Engineer: The target is a DUF4177 domain-containing protein from unclassified Chloroflexota: MQPFEYTRRHLRKDEMAARFDKVVGEMNEAGWELARIVPTYGYIRTFWEQQGRGPFNGSYLVFRRQKQESEVL

The starting nanobody, numbered sequentially along the chain, is: QVQLVESGGGSVQAGGSLRLSCAASGSIFSVNIMGWYRQAPGKQRELVAAIASDGSAYYADFVKGRFTISRDNAKNTVYLQMNSLKPEDTAVYYCKALIRLSRGPLRNDPYWGQGTQVTVSS

Predicted complex (target, then binder):
Amino acid sequence: MQPFEYTRRHLRKDEMAARFDKVVGEMNEAGWELARIVPTYGYIRTFWEQQGRGPFNGSYLVFRRQKQESEVL
Amino acid sequence: QVQLVESGGGSVQAGGSLRLSCAASGSIFSVNIMGWYRQAPGKQRELVAAIASDGSAYYADFVKGRFTISRDNAKNTVYLQMNSLKPEDTAVYYCKALIRLSRGPLRNDPYWGQGTQVTVSS
């Protein structure tokens, strides 16, 4: 069993296309692999809701790497 | 070594559907992120969709719910279901994956497929 540590980077919707590969590449070179992509939403008041989730506005890119240099097998 | 092989491209009328597949084969320890890119004549290659190992996905804004990316981790294969196709979706579609080799450094490196043509007629 290998414990992981996690970190994240947020990309706005309009920068995803331009920066996705760069951010993933830089994190990968630093030993982090992309584990999850989490959509983010703005805050907006809709006709049917007083307060609620707005339109998609980007994503958190969640990265992981192993905490320990060795693993007991 | 590692090879990405795309399939499923072709010609279709506007409003139609196509399903692209991309299988990674070779001396693979693991496949991390997989994704689809496209390049239309005279334009730069652009990200269409990406999928992380846990199945979570990102879609470019122009997709607008028409495409679905999925993956089969047991087969190291990524799919792109394209519905409601438009003439502006005409492009060569490329598969990309970050792959860690069975033998070699403990890092993921980028690999690209050769591309598959998608043509949408009005």
């Amino acid at each position: 069993m290998q414990p992981f540590e996690y970190t994240r980077r947020h990309l706005r919707k309009d920068e995803m296309a331009a920066r996705f590969d760069k951010v993933v590449g830089e994190m990968n070179e630093a030993g982090w692999e992309l584990a999850r992509i989490v959509p983010t939403y703005g805050y907006i008041r809709t006709f049917w809701e007083q307060q609620g989730r707005g339109p998609f506005n980007g994503s958190y890119l969640v990265f992981r790497r192993q905490k320990q240099e060795s693993e007991v097998l | 070594q590692v090879q990405l092989v795309e399939s499923g491209g072709g010609s279709v009328q506007a409003g139609g559907s196509l399903r692209l597949s991309c299988a990674a084969s070779g001396s693979i320890f693991s496949v991390n992120i997989m994704g689809w890119y496209r390049q239309a004549p005279g334009k730069q290659r652009e990200l269409v969709a990406a999928i992380a190992s846990d199945g979570s996905a990102y879609y470019a804004d122009f997709v607008k719910g028409r495409f679905t990316i999925s993956r089969d981790n047991a087969k190291n294969t990524v799919y792109l279901q394209m519905n409601s196709l438009k003439p502006e979706d005409t492009a060569v579609y490329y598969c990309k994956a970050l792959i860690r080799l069975s033998r070699g450094p403990l890092r993921n490196d980028p690999y690209w497929g050769q591309g598959t043509q998608v043509t949408v007629s009005s």

Analyst: All structures and outcomes here are computed predictions, with no experiment to confirm them.

Engineer: The first trial changes the binder's aspartate 54 to asparagine, in CDR2. What happens?

Analyst: Asp54 lies against the target's Arg36 and forms a salt bridge with it. Predicted binding is reduced. Asn54 still touches Arg36 but loses the bridge, and since the side chains are similar in shape, charge is the likely difference.

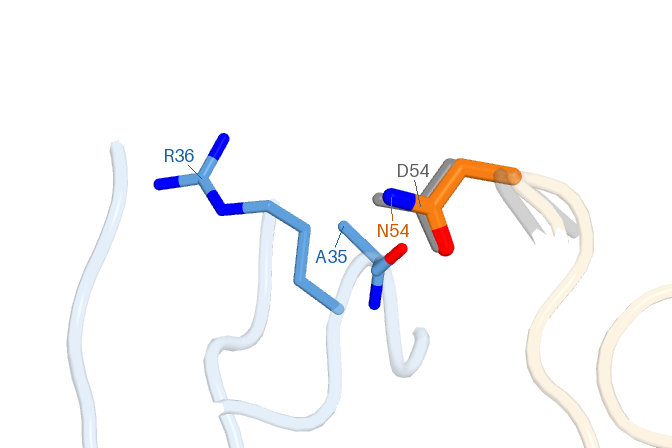
Aspartate 54 to asparagine near Ala35 and Arg36, with the old side chain gray, the new one orange and target residues blue. These views use one predicted model apiece and draw its polar contacts as dashes; a bond that most other predictions lack is treated as absent in the text.

Engineer: What about isoleucine 33 to leucine, aspartate 54 to isoleucine and asparagine 108 to serine together?

Analyst: In CDR1, Ile33 contacts the target's Phe20 and Leu34. Asp54 pairs with Arg36, and Asn108 in CDR3 hydrogen-bonds to the target's Glu33 and, through its backbone, Asn28. The combination is inferior by the score. Leu33 keeps its partners, Ile54 trades Arg36 for Ala35, and Ser108 loses Glu33. The lost polar contacts may matter, but no single mutation can be blamed.

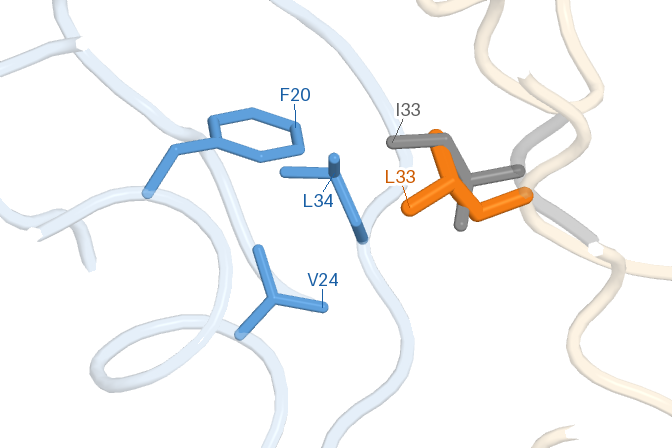
Isoleucine 33 to leucine, with the target's Phe20, Val24 and Leu34.

Engineer: And aspartate 54 to glutamine alone?

Analyst: This also replaces Arg36's salt-bridge partner, and the calculation disfavors it. Gln54 touches the target's Ala35 instead, while the binder's Ala52 loses contact with the target's Ile37. A neutral amide apparently cannot stand in for the acid.

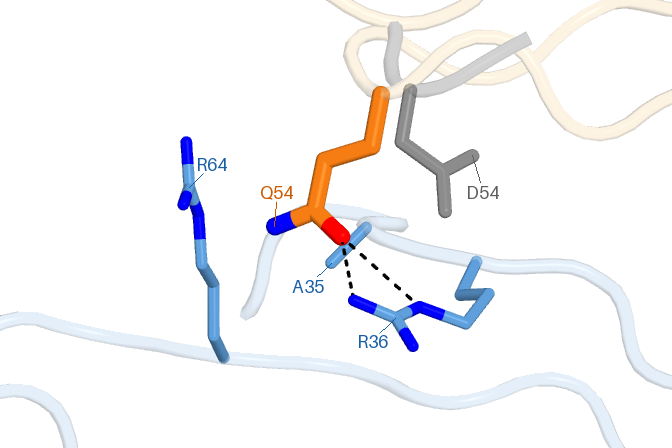
Aspartate 54 to glutamine, with the target's Ala35, Arg36 and Arg64.

Engineer: How does isoleucine 33 to valine fare?

Analyst: Ile33 sits against the target's hydrophobic Phe20 and Leu34. The valine variant is more likely to bind, by the model, and becomes the parent sequence. Val33 touches the same residues, so contacts don't explain the gain, though a smaller side chain may fit more easily.

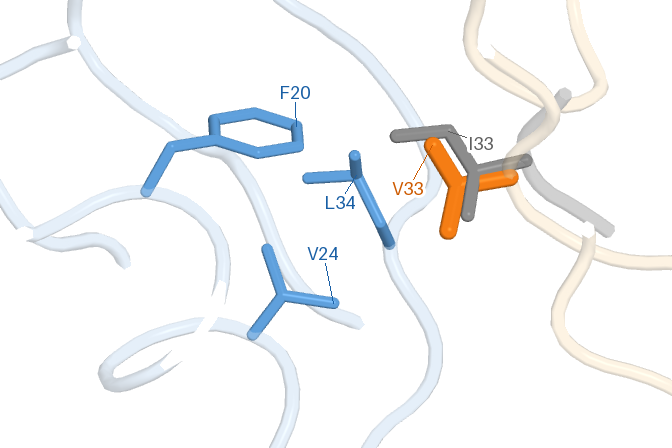
Isoleucine 33 to valine, with the target's Phe20, Val24 and Leu34.

Engineer: Next is tyrosine 58 to lysine, in CDR2.

Analyst: Tyr58 rests on the target's Met16, Ile37 and Phe56. The mutation is predicted to be very harmful, and the model cannot place the binder reliably. A charge is probably poorly tolerated on this hydrophobic patch.

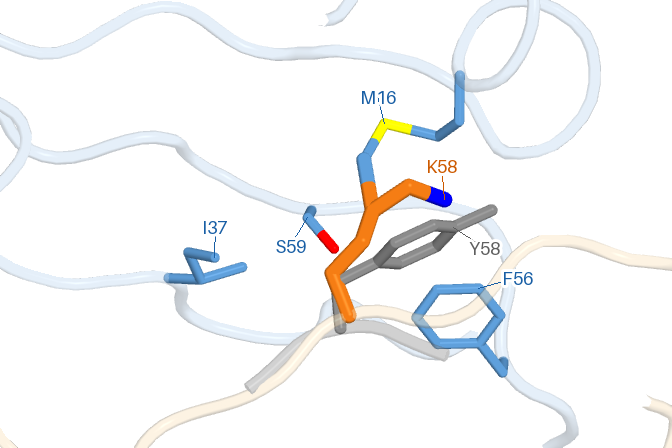
Tyrosine 58 to lysine, with the target's Met16, Ile37, Phe56 and Ser59.

Engineer: What does leucine 98 to glycine do in CDR3?

Analyst: Leu98 leans against the target's Asn28. Predicted binding is reduced. Gly98 makes no lasting contact, and the binder's Asn108 loses its backbone hydrogen bond to Asn28, although its Asn32 gains contact with the target's Leu34. Glycine may leave the loop too flexible.

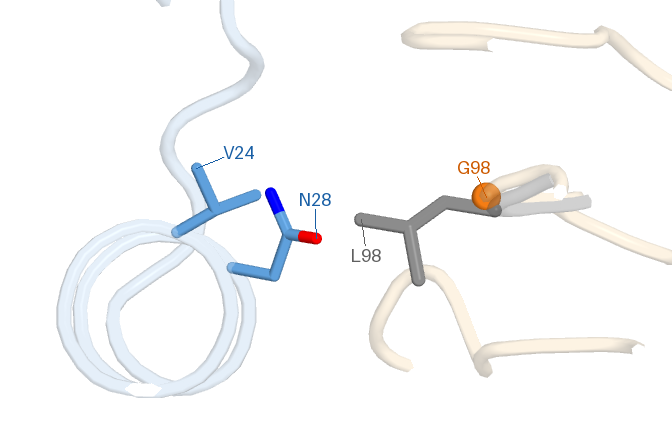
Leucine 98 to glycine, with the target's Val24 and Asn28.

Engineer: And alanine 57 to threonine, in CDR2?

Analyst: Ala57 only grazes the target's Ile37. The mutation is predicted to be harmless, with no gain either, so the parent sequence stays. Thr57 is just as peripheral. The binder's Leu98 loses contact with Asn28 at no evident cost, suggesting that this contact alone doesn't explain the Gly98 result.

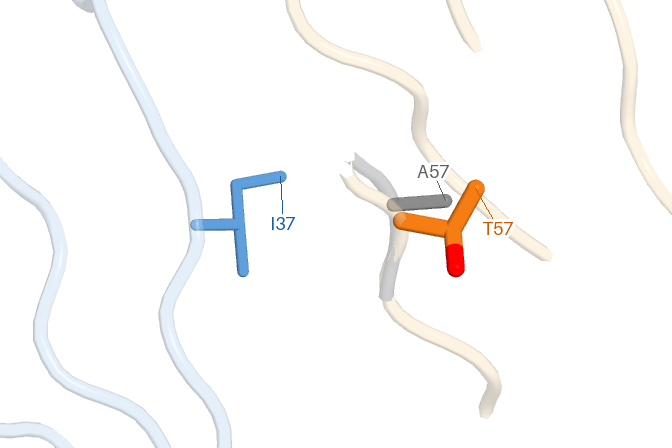
Alanine 57 to threonine, with the target's Ile37.

Engineer: What about its neighbor, serine 56 to tryptophan?

Analyst: Ser56 nestles against the target's Ile37 and hydrogen-bonds to its backbone. This variant is far less likely to bind, by the model, and no dependable arrangement emerges. The bulky ring probably cannot fit where a small hydroxyl meets the target's strand.

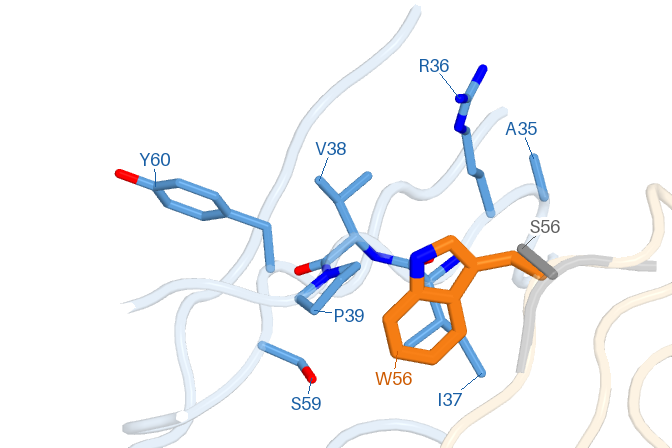
Serine 56 to tryptophan, laid onto the earlier design's pose, with the target's Ala35 to Pro39, Ser59 and Tyr60.

Engineer: Suppose we change aspartate 54 to serine.

Analyst: In this parent sequence, Asp54 still lies against the target's Arg36. Serine is inferior by the score. It hydrogen-bonds to the backbone of the target's Ala35 but leaves Arg36, and the binder's Ala52 loses Ile37. The new bond seems a poor substitute for an acid beside the arginine.

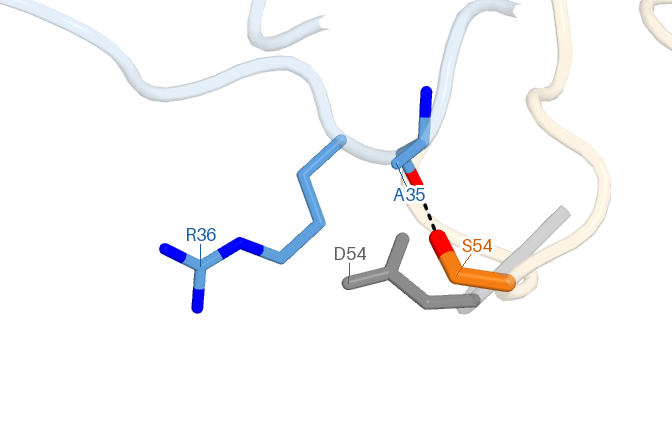
Aspartate 54 to serine, with the target's Ala35 and Arg36.

Engineer: How about serine 56 to methionine?

Analyst: Ser56 supplies that hydrogen bond to the backbone of the target's Ile37. The calculation strongly disfavors methionine, and the binder's placement becomes uncertain. Even a flexible side chain fares badly, so the site probably needs small size, the hydroxyl, or both.

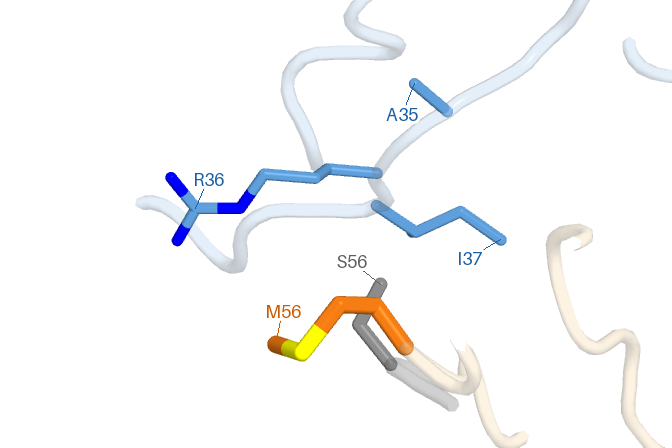
Serine 56 to methionine, with the target's Ala35, Arg36 and Ile37.

Engineer: And aspartate 54 to valine?

Analyst: Asp54's partner is again the target's Arg36. Predicted binding is greatly reduced. Val54 instead makes a backbone-to-backbone hydrogen bond with the target's Ala35, and the binder's Asp61 loses its salt bridge to the target's Lys13. Beyond removing the charge, this branched side chain may shift the binder.

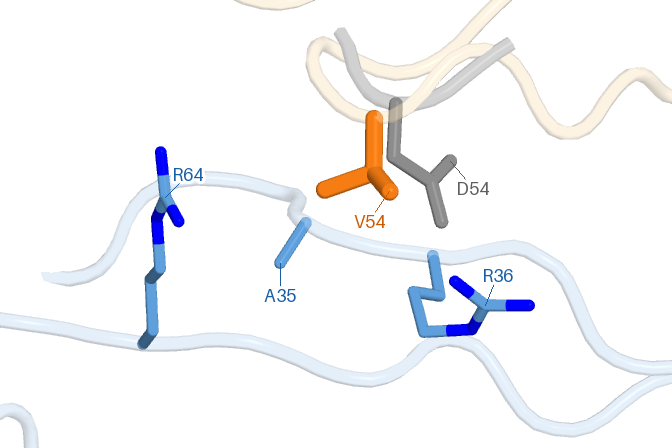
Aspartate 54 to valine, with the target's Ala35, Arg36 and Arg64.

Engineer: What happens with alanine 57 to glycine?

Analyst: Ala57 has only its glancing contact with the target's Ile37. Predicted binding is essentially unchanged, and the parent sequence stays. Gly57 brushes the same residue. With threonine also tolerated, this side chain seems to contribute little.

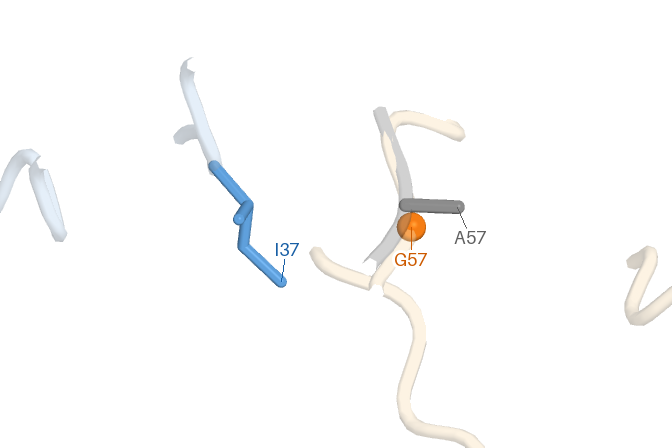
Alanine 57 to glycine, with the target's Ile37.

Engineer: Now alanine 50 to isoleucine, also in CDR2.

Analyst: Ala50 touches the target's Phe20. The variant is about equal by the score and is not carried forward. Ile50 reaches Ile37 as well, but the binder's Leu47 moves from Phe20 to Ala17, and its Leu98 and Asn108 lose contacts with Asn28. The gains and losses may cancel.

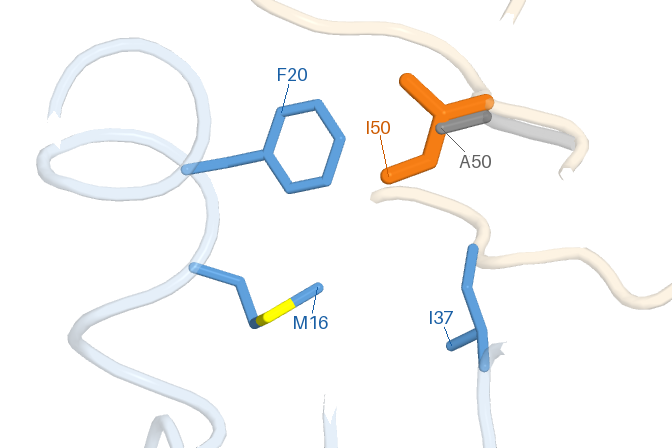
Alanine 50 to isoleucine, with the target's Met16, Phe20 and Ile37.

Engineer: What about arginine 100 to tyrosine, proline 105 to serine and asparagine 108 to leucine, all in CDR3?

Analyst: Arg100 and Pro105 have no persistent contact with the target, while Asn108 hydrogen-bonds to its Asn28 through both backbone and side chain. Predicted binding is improved, and this becomes the parent sequence.

Tyr100 hydrogen-bonds to the target's Glu33, and Ser105 makes no regular contact. Leu108 keeps the backbone bond and lies against Asn28 and Glu33. The binder's Leu98 leaves Asn28, but its Arg107 now engages the target's Asn28 and Glu29. The loop seems better seated, though the credit cannot be divided among the mutations.

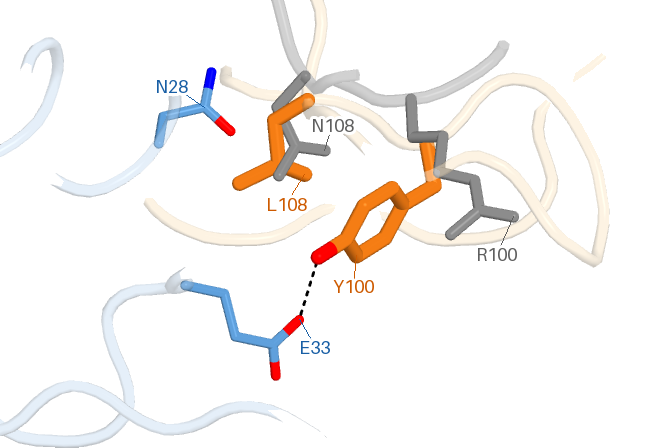
Asparagine 108 to leucine and arginine 100 to tyrosine, with the target's Asn28 and Glu33.

Engineer: From there, how does arginine 107 to tryptophan fare?

Analyst: Arg107 lies along the target's Glu29 and hydrogen-bonds to the backbones of Asn28 and Glu29, near the end of a helix. The mutation is predicted to be harmful. Trp107 merely rests on Asn28. Arginine's charge and hydrogen-bond donors probably suit the backbone carbonyls there better than an aromatic ring does.

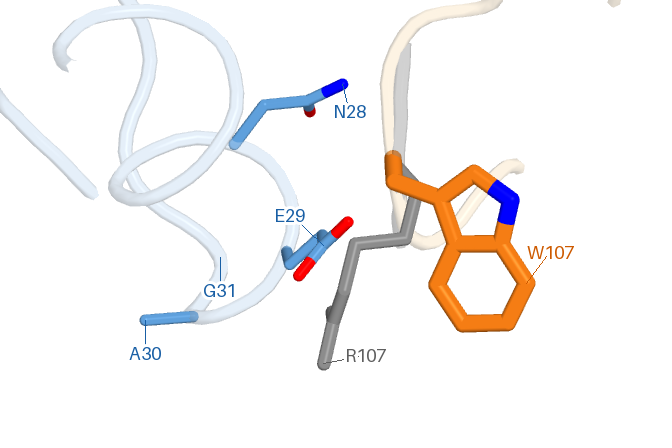
Arginine 107 to tryptophan, with the target's Asn28, Glu29, Ala30 and Gly31.

Engineer: And tyrosine 58 to valine?

Analyst: Tyr58 now contacts the target's Met16 and Ile37 and hydrogen-bonds to the backbone of Ala17. The calculation favors valine, making this the parent sequence. Val58 touches Met16, Ile37 and also Phe20. The binder's framework residues Glu46, Leu47 and Ala60 gain contact with Ala17, Leu47 through a backbone hydrogen bond, while its Ala52 leaves Arg36. Unlike lysine, valine keeps the patch hydrophobic, and its compactness may let the framework approach the helix.

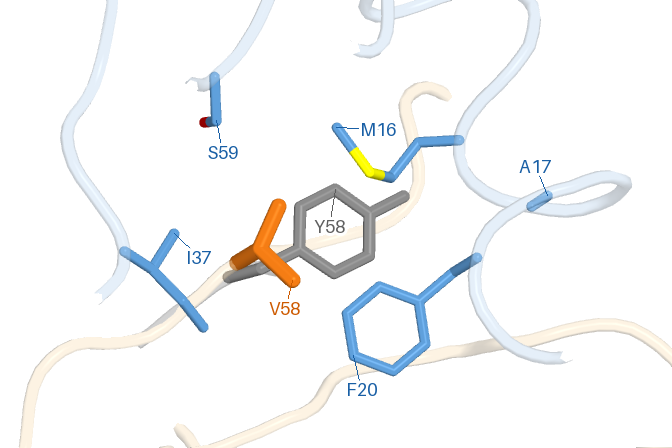
Tyrosine 58 to valine, with the target's Met16, Ala17, Phe20, Ile37 and Ser59.

Engineer: What about valine 58 to threonine, leucine 98 to phenylalanine and leucine 108 to isoleucine?

Analyst: Val58 meets the target's Met16, Phe20 and Ile37, Leu98 just skims Val24, and Leu108 contacts Asn28 and Glu33. Together the mutations make the design less likely to bind, by the model. Thr58 keeps its neighbors and adds a hydrogen bond to the target's Ser59, and Phe98 settles against Val24. However, Ile108 loses Glu33 and the backbone bond to Asn28, and the binder's Arg107 loses its bond to Glu29. Those losses may outweigh the gains, but no mutation is isolated.

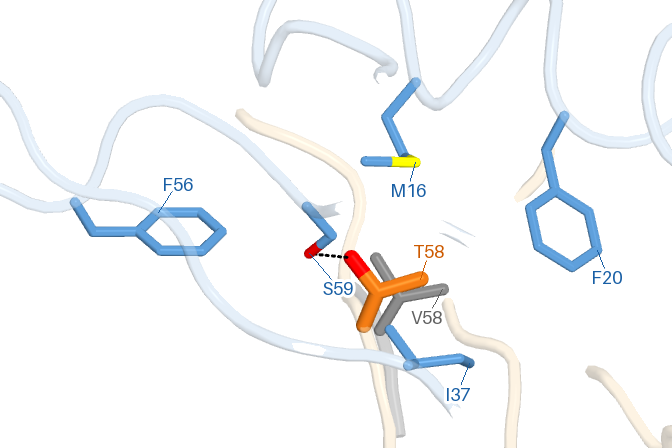
Valine 58 to threonine, with the target's Met16, Phe20, Ile37, Phe56 and Ser59.

Engineer: Which design is best overall?

Analyst: The one carrying Val33, Val58, Tyr100, Ser105 and Leu108. It is far superior to the start by the score, with a confidently predicted interface: QVQLVESGGGSVQAGGSLRLSCAASGSIFSVNVMGWYRQAPGKQRELVAAIASDGSAVYADFVKGRFTISRDNAKNTVYLQMNSLKPEDTAVYYCKALIYLSRGSLRLDPYWGQGTQVTVSS

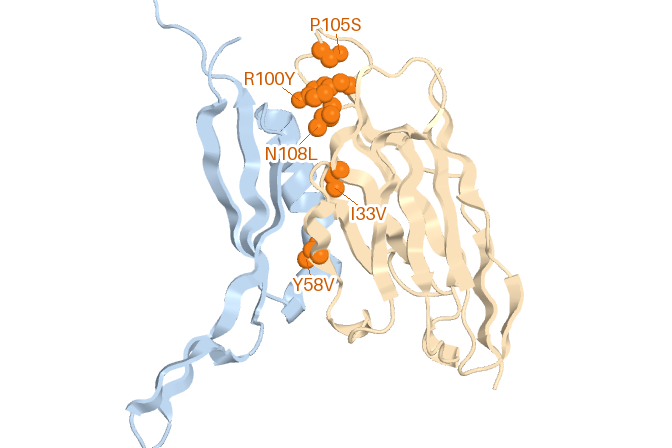
The final complex, with the target pale blue, the binder pale orange and side chains that differ from the start as orange spheres.

Engineer: So what does this target want from a binder?

Analyst: The predictions favor compact hydrophobic side chains, such as valine at binder positions 33 and 58, against the target's Met16, Phe20, Leu34 and Ile37. They favor aspartate at 54 beside the target's Arg36, and serine at 56 against the backbone of Ile37.

In CDR3, they favor arginine at 107 by the target's Glu29, and the combination that brings Tyr100 and Leu108 to its Glu33 and Asn28. The binder's Tyr37 and Lys96 also hold the target's Asp21, and its Asn32 bonds to the backbone of Leu34, though these positions are untested.

Position 57 tolerates glycine or threonine, and 50 tolerates isoleucine. The predictions argue against neutral replacements at 54, bulk at 56, lysine at 58, glycine at 98 and tryptophan at 107.